The target is a DUF4183 domain-containing protein from Peribacillus.

Target sequence: MPKRVVAYEFYAVANGCQRVFVEEDGITDIEKQVIPDPAKVSYMNLFINGVLQPHDNYTVEAGKLTLNTVDAPITGTPIILQTIII

Starting nanobody, numbered sequentially along the chain: QVQLQESGGGLVQPGGSLRLSCAASGSIFGAIYLGWYRQAPGKQRELVAAIIGKTKLMYADSVKGRFTISRDNAKNTVYLQMNSLKPEDTAVYYCTALFPGDVELYWGQGTQVTVSS

Backbone model:
């Protein structure tokens, strides 16, 4: 049998200086925005402006995404945390 | 997939106005992000204006009060009304969109805006 895969995304837009994102920072008027506990999911990918980020560039805790990049993303940059559960 | 096509660019004198249109090949209803970027020769592409989610608007500081982004969901079209144009607004303007389930932006081909006396 094929394995069941669940995928969902947290979407935010950078303001030029923000490095810490909580669920309320997401685009909540489209759908529920969840930043899960990493221990309860299979893996995660972070995309900044469509570019997949290495793990060293961010940290995830339940309800919180922290960017460790040298510079904060510029205003208007889409930030997408993709969650995969296999 | 959704294709985006810009129109409405051209040559205009300083102080003039232009309205850019971005026609989408599919529905823009439910888009996460609809935006206009611009790139001047020798410069990095920069945000001009965006509609984030359903109602939140974001503008670059350099265009606030002069430019207005809007959408017409029935026509699957995004607009950029540009008033009080300045020579520094000269650039190629790109329409962009992000939809649920996607991780990259869709981009249009761009339309040239030239502000010159």
């Amino acid at each position: 049998m094929p394995k069941r895969v669940v995928a969902y995304e947290f979407y935010a837009v950078a303001n030029g200086c923000q490095r810490v994102f909580v669920e309320e920072d997401g685009i909540t008027d489209i759908e529920k925005q969840v930043i899960p506990d990493p221990a309860k999911v299979s893996y995660m990918n972070l995309f900044i402006n469509g570019v997949l980020q290495p793990h060293d560039n961010y940290t995830v805790e339940a309800g919180k995404l922290t960017l460790n990049t040298v510079d904060a993303p510029i205003t208007g940059t889409p930030i997408i945390l993709q969650t995969i559960i296999i | 997939q959704v294709q985006l096509q810009e129109s409405g660019g051209g040559l205009v004198q300083p102080g003039g106005s232009l309205r850019l249109s971005c026609a989408a090949s599919g529905s823009i209803f439910g888009a996460i992000y609809l935006g206009w970027y611009r790139q001047a020769p020798g410069k990095q592409r920069e945000l001009v204006a965006a509609i984030i989610g359903k109602t939140k608007l974001m503008y670059a500081d350099s265009v606030k009060g002069r430019f207005t982004i809007s959408r017409d969901n029935a026509k699957n079209t995004v607009y950029l009304q540009m008033n009080s144009l300045k020579p520094e607004d000269t650039a190629v303007y790109y329409c962009t969109a992000l939809f649920p389930g996607d991780v990259e932006l869709y981009w249009g081909q761009g339309t040239q805006v030239t502000v010159s006396s």

All structures and changes in binding described here are computational predictions rather than experimental observations.

The first candidate combines Tyr33Phe in CDR1 with Met58Lys in CDR2 and ranks far worse than the starting design, which remains the reference. In the reference, Tyr33 lies against target Val13, Gly76 and Pro78 and hydrogen-bonds to the Gly76 backbone, while Met58 touches target Val13 and Thr75. The candidate cannot be placed reliably on the target. Removing the hydroxyl or putting a charge against a largely nonpolar patch could each be responsible.

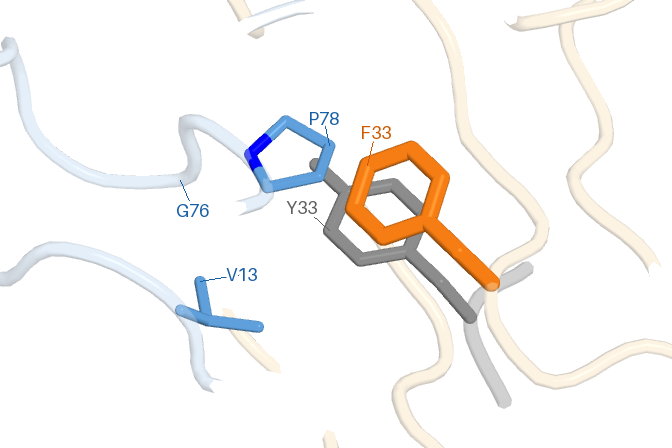
Tyr33Phe beside target Val13, Gly76 and Pro78, with the old side chain in gray, the new one in orange and target residues in blue. In every panel, a dashed line is a polar contact in that particular model; the text goes by what most predictions agree on, which may be fewer bonds.

Thr55Val, in CDR2, leaves the ranking essentially unchanged and is not retained. Threonine only grazes target Asp29 and valine finds no consistent partner, so the hydroxyl appears to contribute little at this stage.

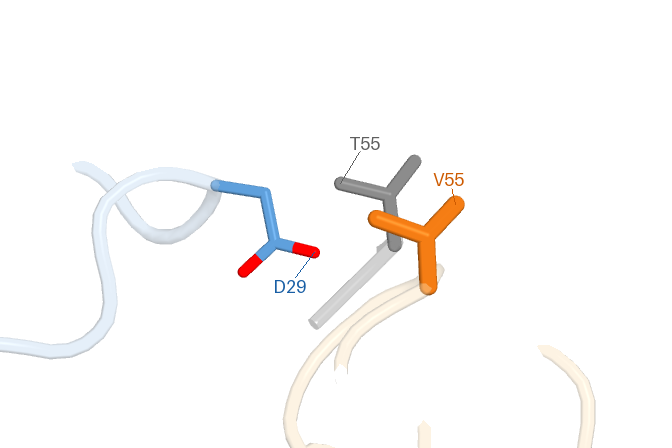
Thr55Val near target Asp29.

Asp102Gly, in CDR3, is predicted to be tolerated, without gain, and the reference stands. Aspartate brushes target Tyr11 and Ile80, and glycine only Tyr11, which suggests a side chain peripheral to the interface.

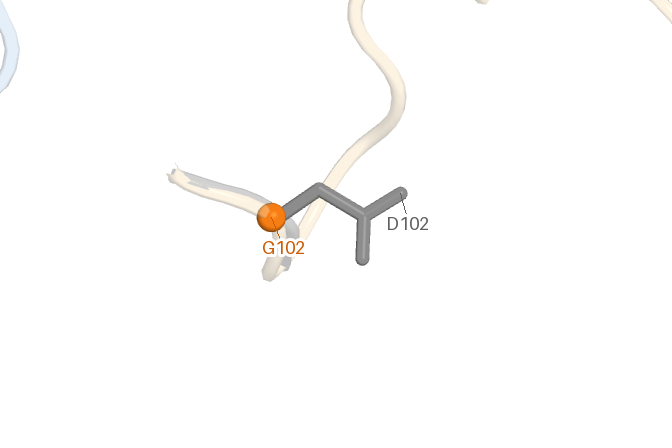
Asp102Gly, with no target residue near enough to be drawn.

The CDR3 pair Val103His and Leu105Gln is predicted to strengthen binding and becomes the reference. Where valine merely rests on target Phe47, histidine contacts both Phe47 and Ile80, hydrogen-bonds to target Glu9, and pairs its backbone with that of target Gly50. Its flat, polar ring seems suited to a hydrophobic surface bordered by a carboxylate. Gln105 preserves the contact with target Pro78, and binder Leu98 and Glu104 gain contacts with target Pro78 and Gly50, respectively. This comparison alone cannot apportion the benefit.

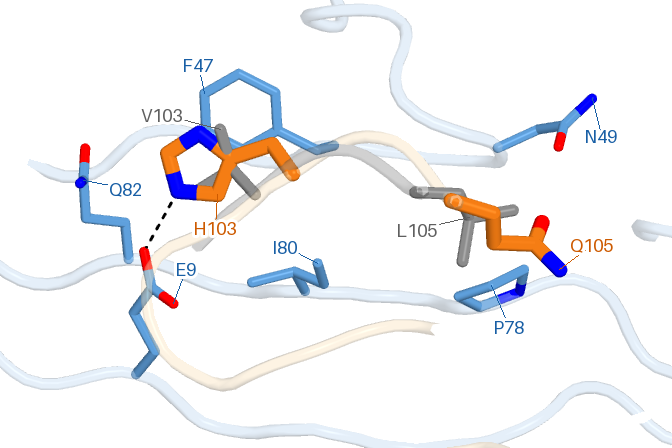
Val103His and Leu105Gln among target Glu9, Phe47, Asn49, Pro78, Ile80 and Gln82.

His103Leu ranks lower and is discarded. Leucine keeps the contact with target Phe47 but loses Ile80 and the hydrogen bonds to Glu9 and Gly50. Although binder Lys54 now reaches target Ile30, the result implies that hydrophobicity alone is insufficient at position 103.

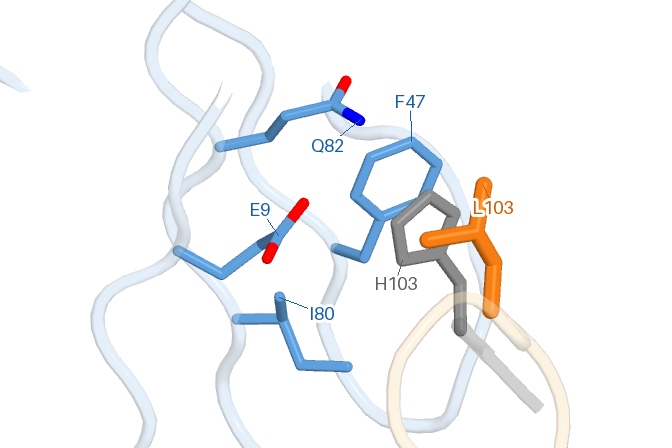
His103Leu with target Glu9, Phe47, Ile80 and Gln82.

Together, Tyr33Lys, Pro100Leu and Asp102Glu rank better, and all three enter the reference. Lys33 gives up the packing of the tyrosine ring but still hydrogen-bonds to the backbone of target Gly76. In CDR3, Pro100 only skims target Tyr11, whereas leucine settles against Tyr11 and Ile30. Glu102, like aspartate, stays at the edge of target Ile80. The added hydrophobic contact is a plausible source of the gain, though it is not tested separately.

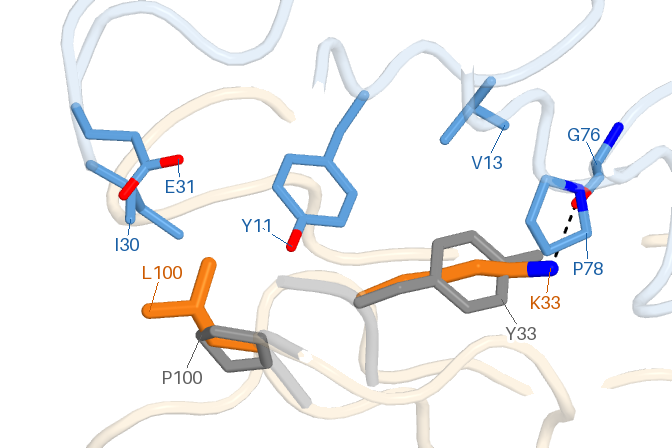
Tyr33Lys and Pro100Leu with target Tyr11, Val13, Ile30, Glu31, Gly76 and Pro78.

Gln105Trp is predicted to be severely damaging, so glutamine stays. In the current reference, Gln105 rests on target Pro78 and hydrogen-bonds to target Asn49. With tryptophan, no dependable binding mode emerges. Since both leucine and glutamine are accommodated here, the large, rigid indole probably does not fit.

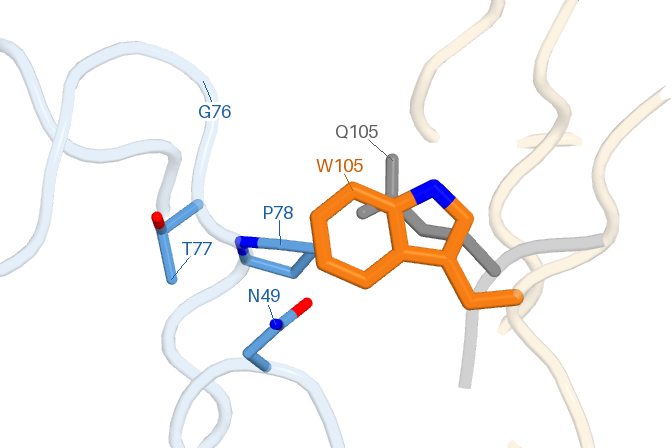
Gln105Trp overlaid on the reference pose, near target Asn49, Gly76, Thr77 and Pro78.

The candidate carrying Leu100Trp and His103Met ranks worse and is set aside. Trp100 adds target Glu31 to the contacts with Tyr11 and Ile30, and Met103 spreads over target Glu9, Phe47, Ile80 and Gln82. However, both hydrogen bonds of His103 disappear, as does one that binder Thr55 now makes to target Asp29 in the reference. Broader packing apparently fails to compensate for these polar losses, although either substitution may be at fault.

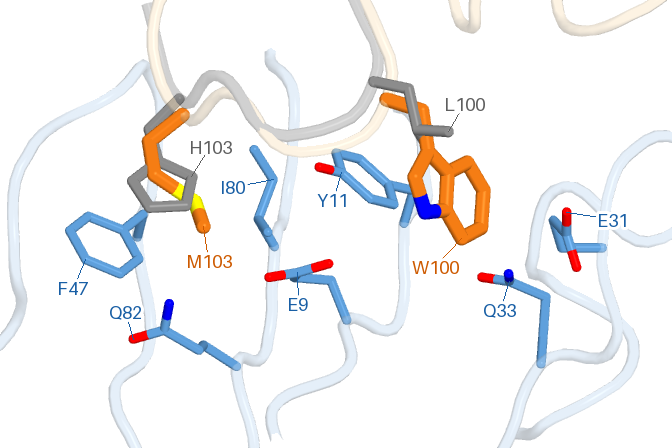
Leu100Trp and His103Met with target Glu9, Tyr11, Glu31, Gln33, Phe47, Ile80 and Gln82.

Ile32Met, Thr55Lys and Leu98Trp together rank about level with the reference, which is kept. In CDR3, Trp98 extends the leucine's contact with target Pro78 across Tyr11, Ala12, Val13, Ile27 and Ile80. In CDR1, Met32 keeps target Tyr11 and exchanges Ile30 for Ile27. Lys55 forfeits the threonine's side-chain and backbone hydrogen bonds to target Asp29, forming no salt bridge in return, and binder His103 loses its backbone pairing with target Gly50. Gains and losses may roughly cancel.

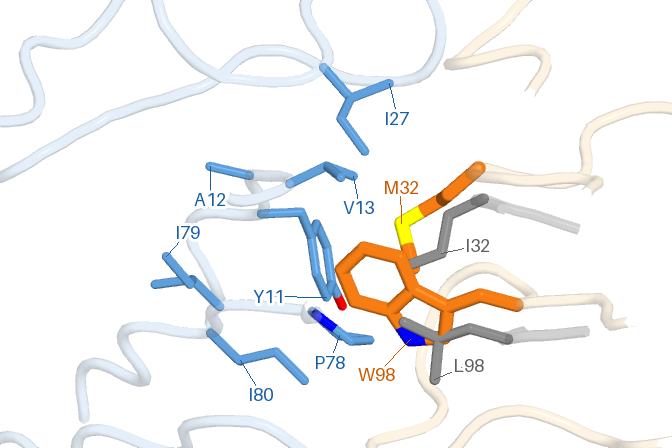
Ile32Met and Leu98Trp with target Tyr11, Ala12, Val13, Ile27, Pro78, Ile79 and Ile80.

His103Asn is predicted to weaken binding and is not adopted. Asparagine retains only the contact with target Phe47, losing Glu9, Gly50 and Ile80. Polarity alone therefore seems no more sufficient than hydrophobicity, and the reach and shape of the histidine ring probably matter as well.

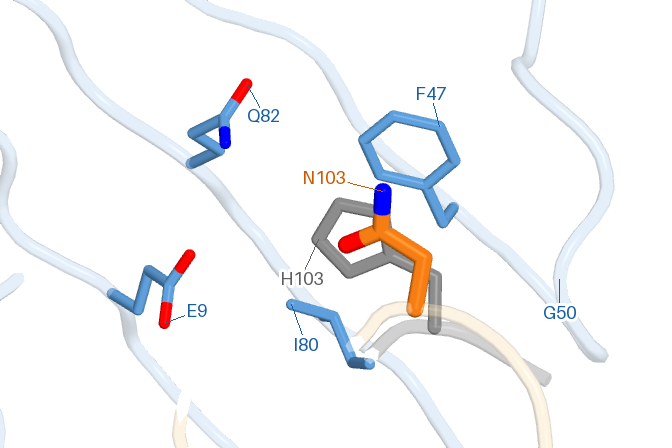
His103Asn with target Glu9, Phe47, Gly50, Ile80 and Gln82.

With Thr55Ile, Leu98Trp and Gly101Tyr, the candidate ranks lower and the reference is unchanged. Trp98 again covers a wide surface, including target Tyr11, Val13, Pro78 and Ile80. Tyr101 keeps the glycine's backbone hydrogen bond to target Tyr11 and adds a bond to target Glu31, while Ile55 loses both bonds to target Asp29. That loss also occurs in the tolerated Lys55 candidate, so the contacts do not fully explain the decline. Replacing a flexible glycine may strain CDR3.

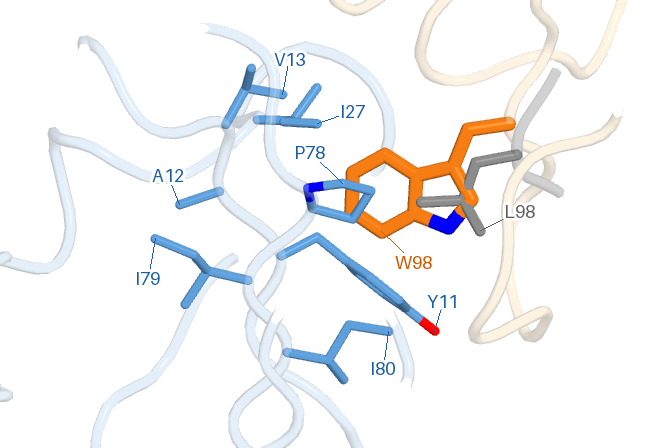
Leu98Trp with target Tyr11, Ala12, Val13, Ile27, Pro78, Ile79 and Ile80.

Lys33Arg with Thr55Asn ranks far worse, and neither is carried forward. Arginine maintains the hydrogen bond to the backbone of target Gly76, whereas Asn55 loses both bonds to target Asp29 and only grazes it. The size of the drop is not evident from these contacts, though the bulkier guanidinium group may be harder to accommodate.

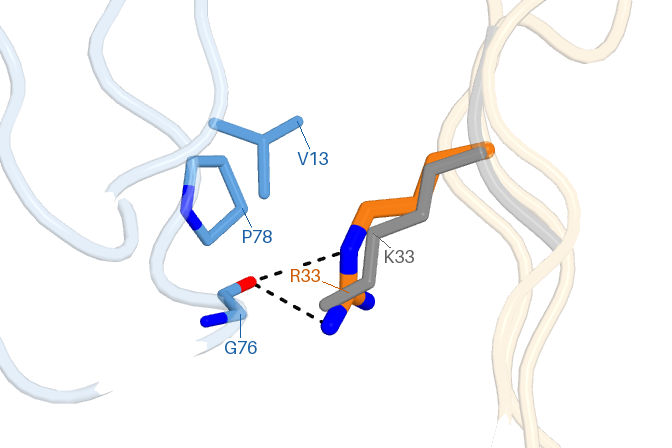
Lys33Arg beside target Val13, Gly76 and Pro78.

The combination of Lys33Glu, Leu100Phe and Glu102Asn is predicted to weaken binding greatly and is rejected. Glu33 touches target Val13, but its carboxylate cannot donate a hydrogen bond to the Gly76 carbonyl as lysine can. Phe100 keeps target Tyr11 while trading Ile30 for Glu31, and Asn102 remains peripheral. The lost donor is a plausible cause, although it is not isolated.

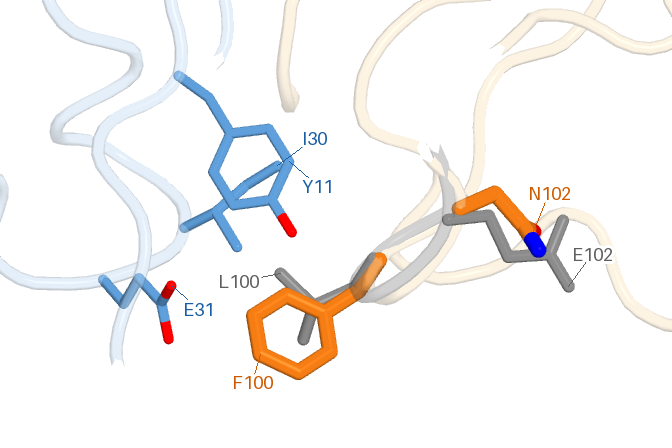
Leu100Phe and Glu102Asn near target Tyr11, Ile30 and Glu31.

Ile32Val and Gly53Ser jointly rank worse, leaving the reference in place. The shorter Val32 holds target Ile30 but no longer reaches Tyr11. In CDR2, Gly53 lightly touches target Ile27, Asp29 and Ile30. Serine forms a hydrogen bond to Asp29, but binder Lys54 loses its packing on that residue and Thr55 loses both its bonds. The new interaction seems to displace the existing ones.

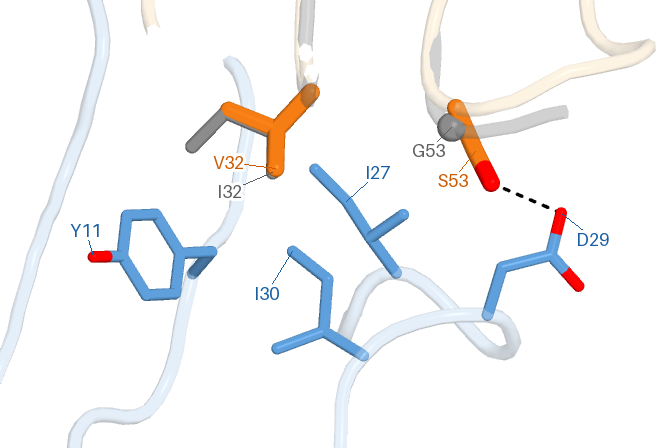
Ile32Val and Gly53Ser with target Tyr11, Ile27, Asp29 and Ile30.

Gly53Phe, paired with Glu102Asp, ranks much lower and is dropped. Both original residues touch the target only lightly, yet the candidate yields no credible complex. Aspartate occupies position 102 in earlier references, so suspicion falls on the phenyl ring, which probably lacks room against the target loop around Asp29.

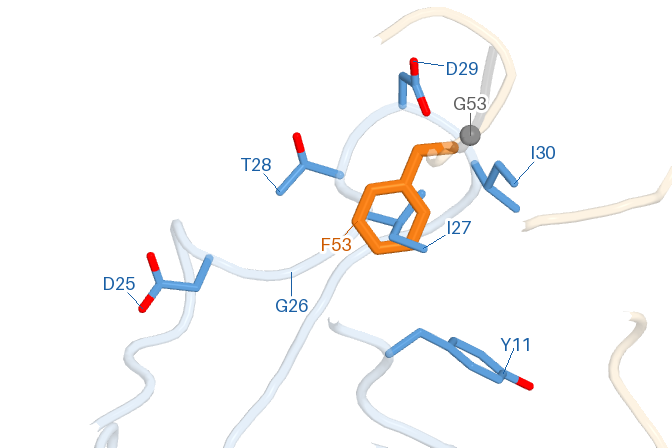
Gly53Phe overlaid on the reference pose, near target Tyr11 and the stretch from Asp25 to Ile30.

Ile52Leu, in CDR2, is predicted to be advantageous and becomes the reference. Leucine contacts the same target residues as isoleucine, Val13 and Ile27. Elsewhere, binder Leu100 gains target Glu31 and binder Met58 loses target Val13. These shifts offer no clear explanation, but moving the side-chain branch away from the backbone may improve the fit.

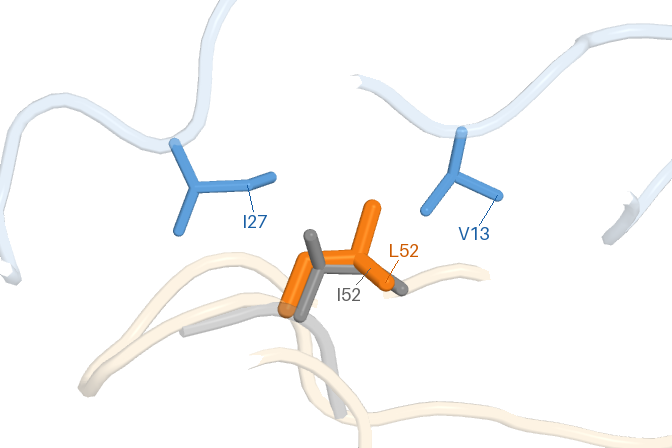
Ile52Leu against target Val13 and Ile27.

This candidate is the best overall. It carries Tyr33Lys, Ile52Leu, Pro100Leu, Asp102Glu, Val103His and Leu105Gln, ranks far higher than the starting design, and has a confidently predicted interface.

Final sequence: QVQLQESGGGLVQPGGSLRLSCAASGSIFGAIKLGWYRQAPGKQRELVAAILGKTKLMYADSVKGRFTISRDNAKNTVYLQMNSLKPEDTAVYYCTALFLGEHEQYWGQGTQVTVSS

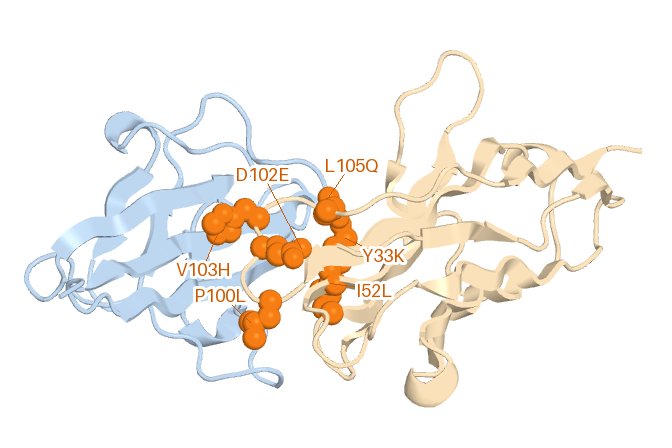
The final complex, with the target in pale blue, the binder in pale orange and side chains that differ from the start as orange spheres.

The predictions favor a binder that covers the target's hydrophobic strands with moderately sized side chains and hydrogen-bonds to the polar groups around them. The clearest preference is for histidine at binder position 103, spanning target Glu9, Phe47 and Ile80 while its backbone pairs with Gly50. Aliphatic residues supply much of the packing: Ile32 and Leu100 on target Tyr11, Leu52 on target Val13 and Ile27, and Leu98, alongside Gln105, on target Pro78. Binder Lys33 and framework Tyr37 bond to the backbone of target Gly76, and framework Leu47 rests on target Thr75. Binder Lys54 and Thr55 hold target Asp29, and the backbone of binder Gly101 bonds to target Tyr11. Position 102 appears permissive.

The predictions argue directly against leucine or asparagine at 103 and tryptophan at 105. On the weaker evidence of combined substitutions, they also favor keeping glycine at 53 and avoiding phenylalanine, glutamate or arginine at 33. Larger aromatic residues at 98, 100 and 101 can add contacts, but none appears in a candidate that ranks higher than its reference.